Scientist: How does an antibody grip a surface that mixes charged groups, exposed hydrophobic side chains and polar loops? That is the problem at this site on an ArsC family transcriptional regulator from Chlamydiia.

The target is: MKLYVYDKCSTCKKAISFLKRIECEVIIENIKKNPPTEDELFAMLTFFNGNKKKLINTSGLLYKELNLKEKIETMETKELISLLSKNGMLIKRPFLISQNRGLVGFKEEEWQQFFKPKLRP

The starting Fv, numbered sequentially along each chain, is: VH: QVQLVQSGAEVKKPGASVKVSCKASGYTFDDLLFHWVRQAPGQGLEYMGWINLDSGATNYAQKFQGRVTMTRDTSISTVYMEVRRLRSDDTAVYYCATNNPFITVWGQGTLVTVSS VL: DIVMTQSPSSLSASVGDRVTITCRASQNIHINLHWYQHEPGKAPKLLIYAVSHLKGGVTSRFSGSGSGTDFTLTISTLQPEDFATYYCLQEYNQILTFGGGTKVDIK

Structure prediction before any mutation:
């Protein structure tokens, strides 16, 4: 499992603290220096059923400069994914991904549900 | 590299059960799903369901609900798929596969023949 | 379970032809559609995932398009190694579903 974070991000710190409390080890990556690959971004997009807005950090300067609010729904998926893979600060963080699922952003309840094991006796 | 090795071919009579194993090696991932897919002679690929190796969680395609059981043994990195009340139309090659994050690694397949 | 209707079930084509294969889903699956190539005696091979993203190492002769319920796999210039059976696979639900397959025979 990989966790993409930015060191000055308070929600990323909350996610790291959560993982420590549950004793879950992950590979930590700097989202600015080593953004998620196109493959990882496509995977995350499928986990959220093509909802492009889920992947995007709408609070950032670059989001505003590129006028993405007006462009997201008409932009080709390949173009958006390429843009995100080259501009890690555009990507919603923390960005948690495994082989079969993932999460973006930190909400305690979502993270508790994500790590709750499904067991079958 | 991840490798999936399945148990050998089996011949069964109608009404019997079969249990196919799939052992994973060379992986370093947790939260790994194992998918089961079969192909009857002259037919297409048919999805059966999945099991999570770590949690033991399962989900079965509607056609197999009630006849198929998937289990795992984490100590030997192995999943099992059992089909009960076998019929002649259960004759197929059964595959296990893993996603990363999409299905890309497959076992060699296990031929199960159901005949009178 | 989601039904995937794939067409045609078989086709014959010559080396160099453009081949188009379609899948239709029984409900909106957004972009959760993948394409596999299956040769007899081999494991299925992932070609394209998320409708249009080419798996690494796969030749650019393959392309995919569509969204929602209607999806297309295209082979731009058919080669001898491309005769195989092709399957779409939906991964929108927890239970995946293959299309019925398209057998591509080379004349």
């Amino acid at each position: 499992m990989k966790l993409y974070v930015y060191d000055k991000c308070s929600t990323c710190k909350k996610a790291i603290s959560f993982l420590k409390r549950i004793e879950c080890e992950v590979i930590i990556e700097n989202i600015k220096k080593n953004p998620p690959t196109e493959d990882e971004l496509f995977a995350m997009l499928t986990f959220f059923n093509g909802n492009k807005k889920k992947l995007i950090n709408t609070s950032g300067l670059l989001y505003k400069e590129l006028n993405l609010k007006e462009k997201i729904e008409t932009m080709e998926t390949k173009e958006l994914i390429s843009l995100l893979s080259k501009n890690g600060m555009l990507i919603k963080r923390p960005f948690l991904i495994s082989q079969n699922r993932g999460l973006v952003g930190f909400k305690e309840e979502e993270w508790q549900q994500f790590f709750k094991p499904k067991l079958r006796p | 590299q991840v490798q999936l090795v399945q148990s050998g071919a089996e011949v069964k009579k109608p009404g019997a059960s079969v249990k196919v194993s799939c052992k994973a090696s060379g992986y370093t991932f947790d939260d790994l799903l194992f998918h089961w897919v079969r192909q009857a002679p002259g037919q297409g690929l048919e999805y059966m369901g999945w099991i999570n190796l770590d949690s033991g969680a399962t989900n079965y395609a509607q056609k197999f609900q009630g006849r198929v059981t998937m289990t795992r043994d984490t100590s030997i990195s192995t999943v099992y798929m059992e089909v009960r009340r076998l019929r002649s139309d259960d004759t197929a090659v059964y595959y296990c596969a893993t996603n990363n994050p999409f299905i890309t690694v497959w076992g060699q397949g296990t031929l199960v023949t159901v005949s009178s | 379970d989601i039904v995937m209707t794939q067409s045609p079930s078989s086709l014959s084509a010559s080396v160099g032809d453009r081949v188009t294969i379609t899948c239709r889903a029984s409900q909106n699956i957004h972009i959760n559609l993948h394409w596999y190539q299956h040769e007899p005696g081999k494991a299925p091979k992932l070609l394209i995932y998320a409708v249009s993203h080419l798996k690494g190492g796969v030749t650019s002769r393959f392309s995919g398009s569509g969204s929602g319920t209607d999806f297309t796999l295209t082979i731009s210039t058919l080669q001898p190694e491309d005769f195989a059976t092709y399957y779409c696979l939906q991964e929108y639900n927890q239970i995946l579903t293959f299309g019925g397959g398209t057998k591509v025979d080379i004349k």

Colleague: The structures are all computed, so every effect on binding is a prediction too. Initially, the heavy chain meets the target's loop around Gln99, while the light chain covers its helix around Phe42 and the loop at Asn49.

Scientist: What is the effect of leucine in place of heavy Asp30, with asparagine in place of light Ser52?

Colleague: Predicted binding suffers badly. Asp30 only grazes target Met1 and Gln99, and Ser52 has no steady partner. The variant has no reliable pose, which such sparse contacts don't explain.

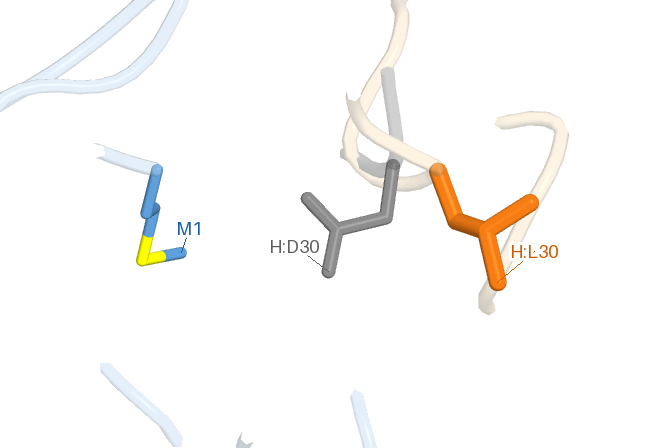
Leucine in place of heavy Asp30 near target Met1, with the old side chain gray, the new one orange and target residues blue. Each close-up shows one of several predicted models, with close polar atoms joined by dashes; the description keeps to bonds found in a majority of the models.

Scientist: Suppose we take leucine in place of heavy Asp30, tyrosine in place of light Ser52 and leucine in place of light Tyr92. An upgrade?

Colleague: No, a steep predicted downgrade. Tyr92, in CDR-L3, rests against target Asn49, and the variant finds no dependable pose. Leu30 is common to both variants so far, but is never tested alone.

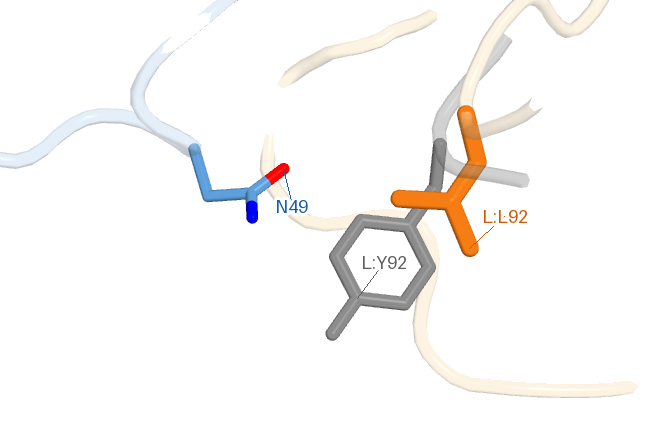
Leucine in place of light Tyr92, beside target Asn49.

Scientist: With valine in place of heavy Leu33 and glutamate in place of heavy Asn99, is the binder better, worse or equivalent?

Colleague: Much worse, as modelled. Leu33 lies against target Asn100, and heavy Asn99 hydrogen-bonds to the backbone of target Gln99. No convincing pose remains. Valine has less reach and glutamate lacks an amide donor, so either could be responsible.

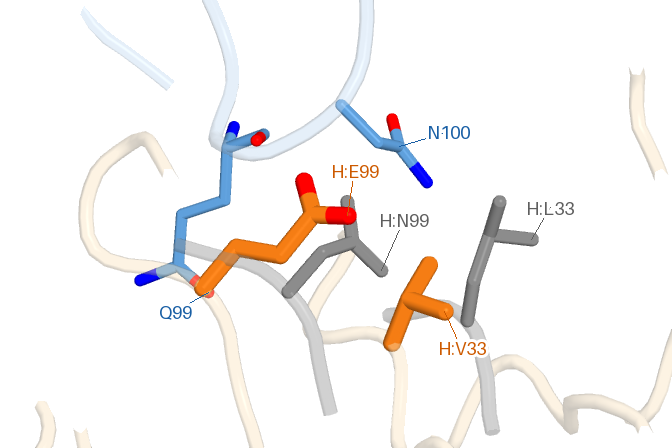
Valine in place of heavy Leu33 and glutamate in place of heavy Asn99, with target Gln99 and Asn100.

Scientist: What does glycine in place of light Ala50, in CDR-L2, do?

Colleague: Predicted binding improves, making this the current lead. Both residues merely brush target Phe42 and Thr46, so the contacts here don't explain the gain. Losing the methyl group may let the loop settle differently.

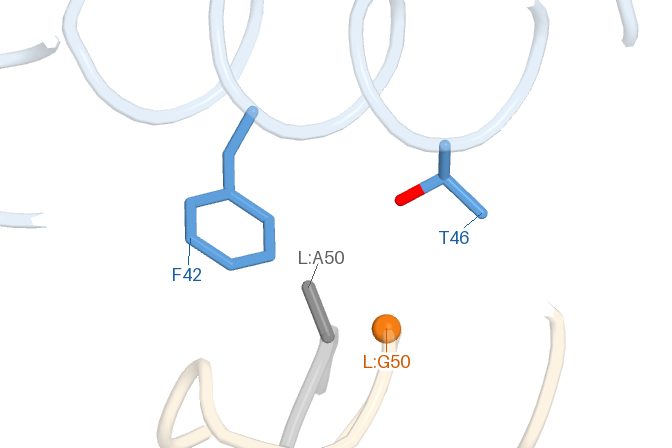
Glycine in place of light Ala50, near target Phe42 and Thr46.

Scientist: Would asparagine in place of heavy Pro101, asparagine in place of light His30 and tyrosine in place of light His53 be an upgrade?

Colleague: No, the prediction is a large downgrade. In the current lead, Pro101 skims target Ala43, Phe47, Gln99 and Asn100, and His30 leans on target Asn49. His53 hydrogen-bonds to target Asp39 and sits against Phe42. The variant has no trustworthy pose, and the blame can't be divided.

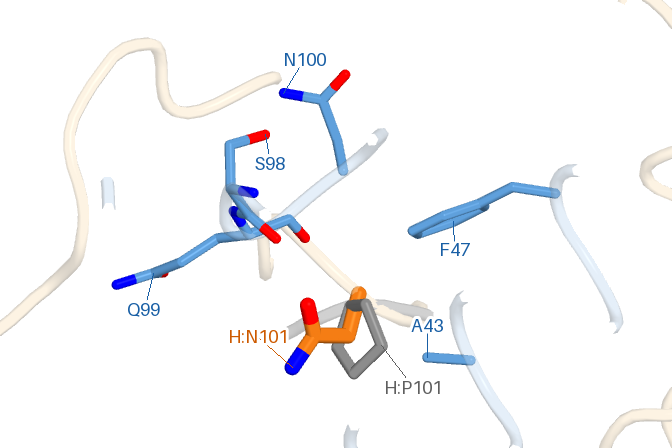
Asparagine in place of heavy Pro101, laid onto the earlier pose, with target Ala43, Phe47 and Ser98 to Asn100.

Scientist: How about tyrosine in place of heavy Asp31, histidine in place of heavy Pro101 and valine in place of light His53?

Colleague: A far worse binder is predicted, with no settled pose. Asp31, in CDR-H1, hydrogen-bonds to target Ser98 and Asn100 and forms a salt bridge with Arg101. Tyrosine can't supply that charge, and valine can't keep His53's hydrogen bond, though neither loss is isolated.

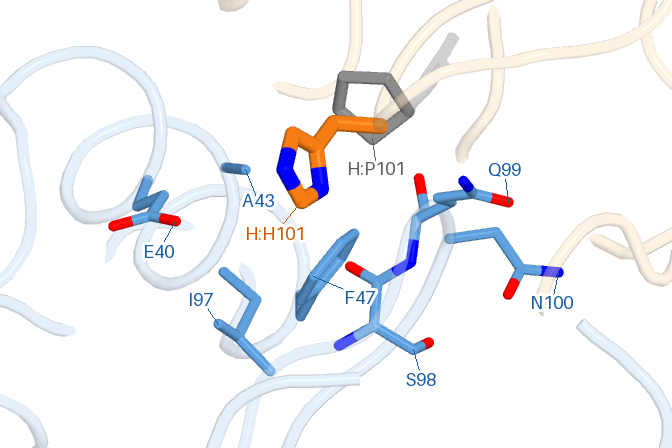
Histidine in place of heavy Pro101, among target residues including Glu40, Ala43 and Gln99.

Scientist: What is the effect of glutamine in place of light His53, alone?

Colleague: Modelled binding suffers greatly, and the pose becomes uncertain. In this lead, glutamine apparently can't replace the ring's combined contacts with target Asp39 and Phe42.

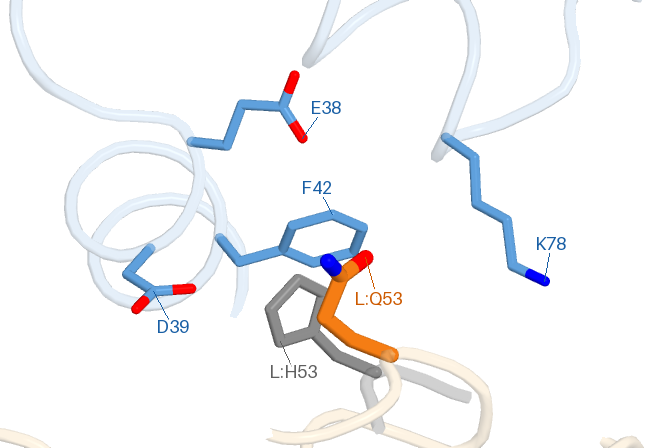
Glutamine in place of light His53, with target Glu38, Asp39, Phe42 and Lys78.

Scientist: Suppose we use arginine in place of heavy Ala57 and tyrosine in place of light His30. An upgrade?

Colleague: No, a severe predicted downgrade, without a credible pose. Ala57, in CDR-H2, touches target Leu119, and His30 meets target Asn49. Arginine might be crowded or repelled by target Lys118 and Arg120, but the larger ring at light 30 could also be at fault.

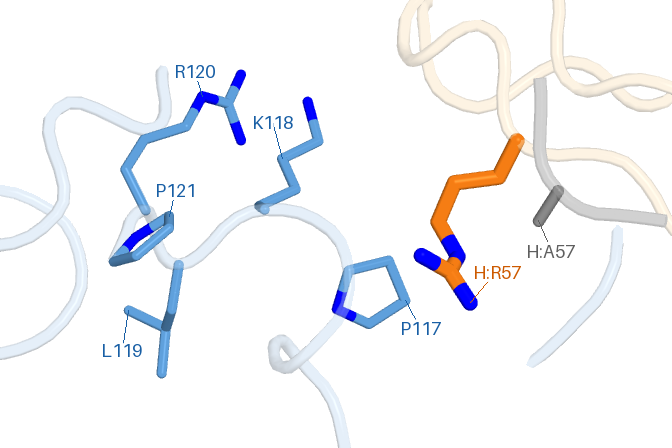
Arginine in place of heavy Ala57, beside target Pro117 to Pro121.

Scientist: Is tyrosine in place of heavy Pro101, with glutamine in place of light His53, better, worse or equivalent?

Colleague: Better, by prediction, and both mutations enter the current lead. Where proline made glancing contact from CDR-H3, Tyr101 packs against target Glu40, Ala43, Ile97, Ser98 and Gln99. It also hydrogen-bonds to Glu40, and its backbone bonds to that of Gln99, while heavy Asn99 loses its bond there. Gln53 keeps target Phe42 but gives up the Asp39 bond. Since glutamine alone fares badly, the gain appears to come from tyrosine, which offers a broad ring, a hydroxyl and the backbone NH that proline lacks.

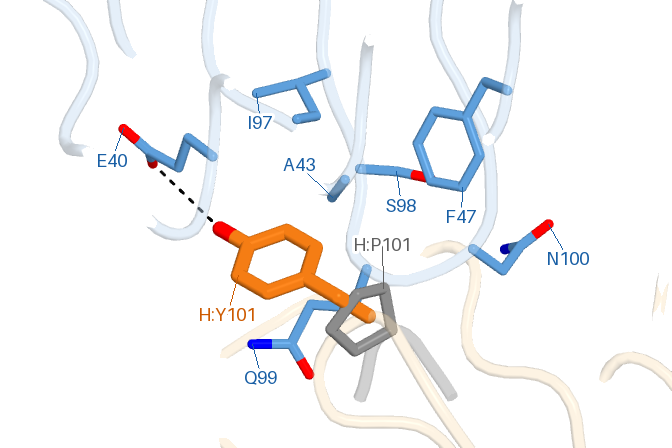
Tyrosine in place of heavy Pro101, with target residues including Glu40, Ala43 and Ile97 to Asn100.

Scientist: What does tryptophan in place of heavy Asp31 do?

Colleague: Predicted binding suffers heavily. Asp31's hydrogen bonds, its salt bridge to target Arg101 and its packing on Met1 and Ser98 give way to contact with Gln99 alone. The pose shifts, and heavy Phe29 and Leu32 lose target Gln99. This polar spot seems to need a compact carboxylate.

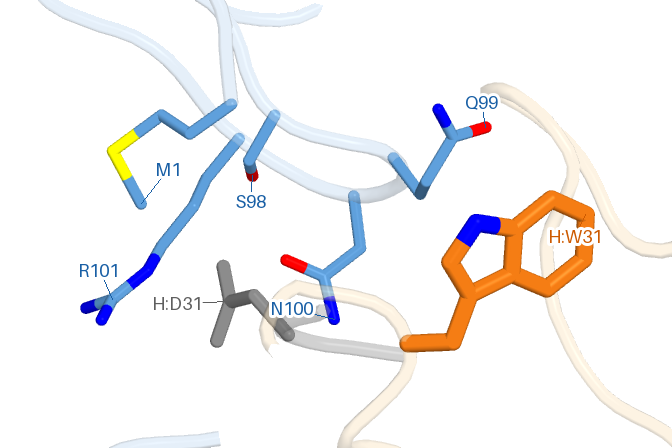
Tryptophan in place of heavy Asp31, with target Met1 and Ser98 to Arg101.

Scientist: Would tyrosine in place of heavy Phe102, tryptophan in place of light Ile31 and glutamine in place of light Tyr49 be an upgrade?

Colleague: No, a major computed downgrade, with no well-defined pose. Phe102 covers target Ala43 and Thr46, and Ile31 fits against target Leu45, Thr46 and Gly50. Tyr49, a framework residue, bonds to target Asp39 and lies on Phe42. All three meet the same helix, so added bulk or the lost ring could each spoil the fit.

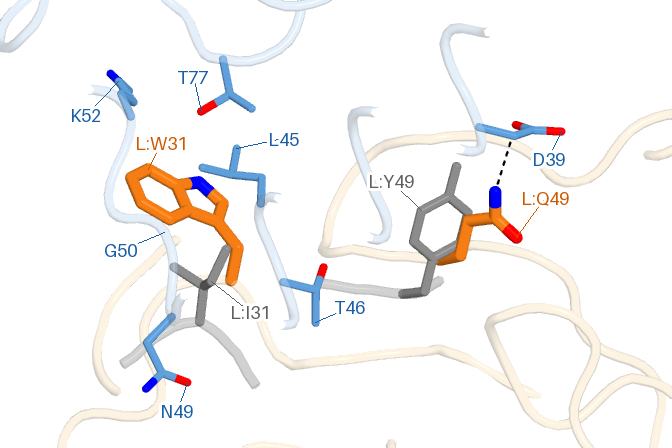
Tryptophan in place of light Ile31 and glutamine in place of light Tyr49, with target residues including Asp39, Leu45 and Thr46.

Scientist: And asparagine in place of heavy Tyr101: better, worse or equivalent?

Colleague: Far worse in the prediction, with no secure pose. Asparagine keeps a backbone NH but probably can't span the space between target Glu40, Ala43 and Ile97. That suggests tyrosine's side chain matters, beyond simply displacing proline.

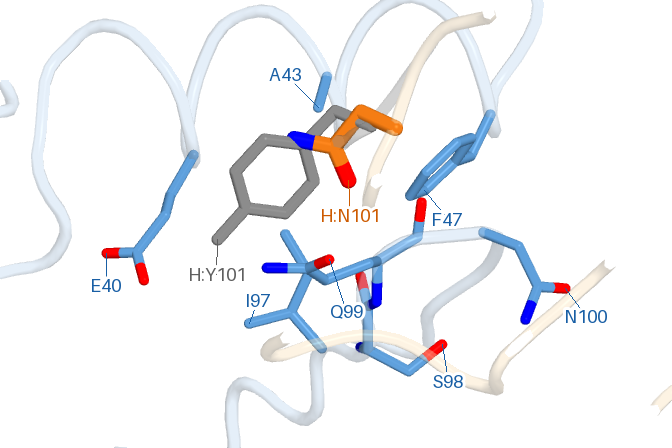
Asparagine in place of heavy Tyr101, laid onto the earlier pose, with target residues including Glu40, Ala43 and Ile97.

Scientist: What is the effect of leucine in place of heavy Phe29, aspartate in place of heavy Thr104 and arginine in place of light Gln53?

Colleague: Predicted binding improves, and all three join the current lead. Leu29 gives up Phe29's contact with target Gln99, and position 104 has no steady partner before or after. Arg53 keeps target Phe42, adds packing on Glu38 and forms salt bridges with Glu38 and Asp39. That charge pairing is the likeliest explanation, though no variant isolates it.

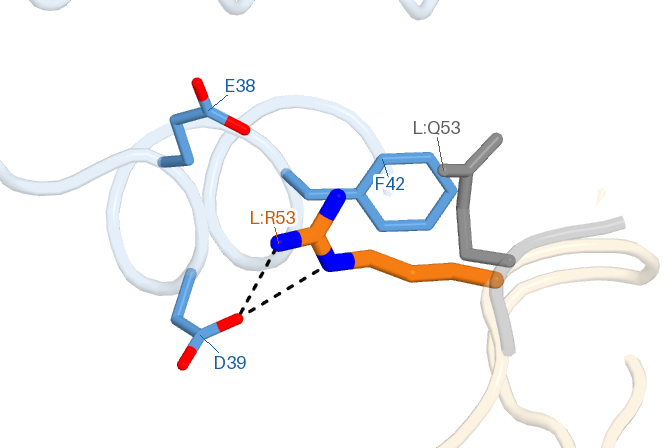
Arginine in place of light Gln53, with target Glu38, Asp39 and Phe42.

Scientist: Suppose we put tyrosine in place of light Ile31, in CDR-L1. An upgrade?

Colleague: No, a big predicted downgrade. Tyrosine still touches target Gly50 but loses Leu45 and Thr46. A large, flat ring seems to fit worse than a compact branched chain, consistent with the earlier tryptophan variant.

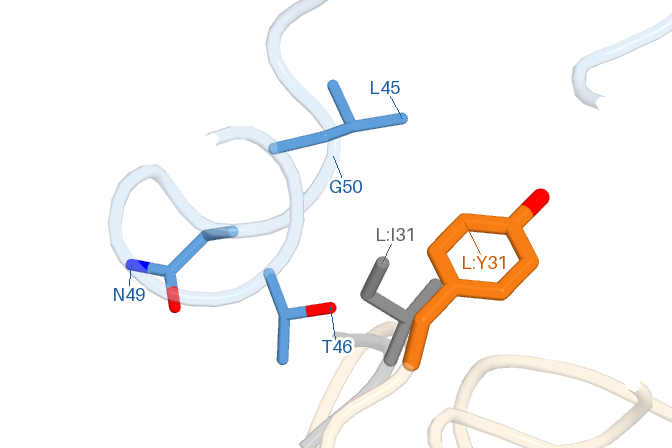
Tyrosine in place of light Ile31, with target Leu45, Thr46, Asn49 and Gly50.

Scientist: Which design is best overall?

Colleague: The one carrying heavy Leu29, Tyr101 and Asp104 with light Gly50 and Arg53. It is predicted to bind far better than the start, with a confidently modelled interface.

Its sequence is: VH: QVQLVQSGAEVKKPGASVKVSCKASGYTLDDLLFHWVRQAPGQGLEYMGWINLDSGATNYAQKFQGRVTMTRDTSISTVYMEVRRLRSDDTAVYYCATNNYFIDVWGQGTLVTVSS VL: DIVMTQSPSSLSASVGDRVTITCRASQNIHINLHWYQHEPGKAPKLLIYGVSRLKGGVTSRFSGSGSGTDFTLTISTLQPEDFATYYCLQEYNQILTFGGGTKVDIK

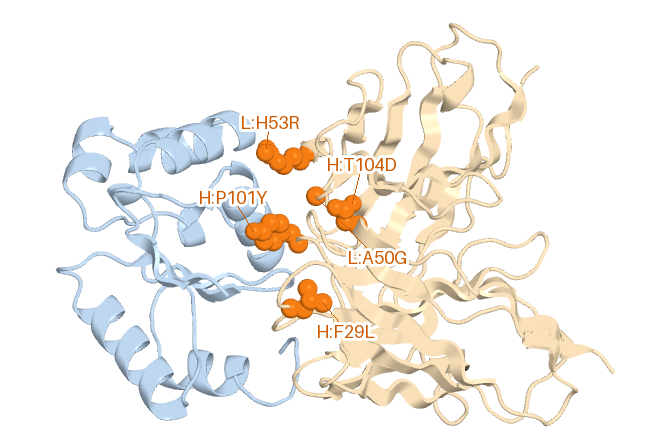
The whole final complex, with the target pale blue, the binder pale orange and side chains that differ from the start as orange spheres.

Scientist: So what does this target want from a binder?

Colleague: The predictions favor a carboxylate at heavy 31 for the target's Ser98 to Arg101 loop, and tyrosine at heavy 101 to bridge that loop and the helix. Along the helix, they favor compact, hydrophobic isoleucine at light 31, glycine at light 50 and, less certainly, a long positive side chain at light 53 facing target Glu38 and Asp39. Heavy Phe102 and light Tyr49 supply aromatic packing, although neither is tested alone. Avoid bulky aromatics at heavy 31 or light 31, and avoid shrinking heavy Tyr101 to a small polar residue.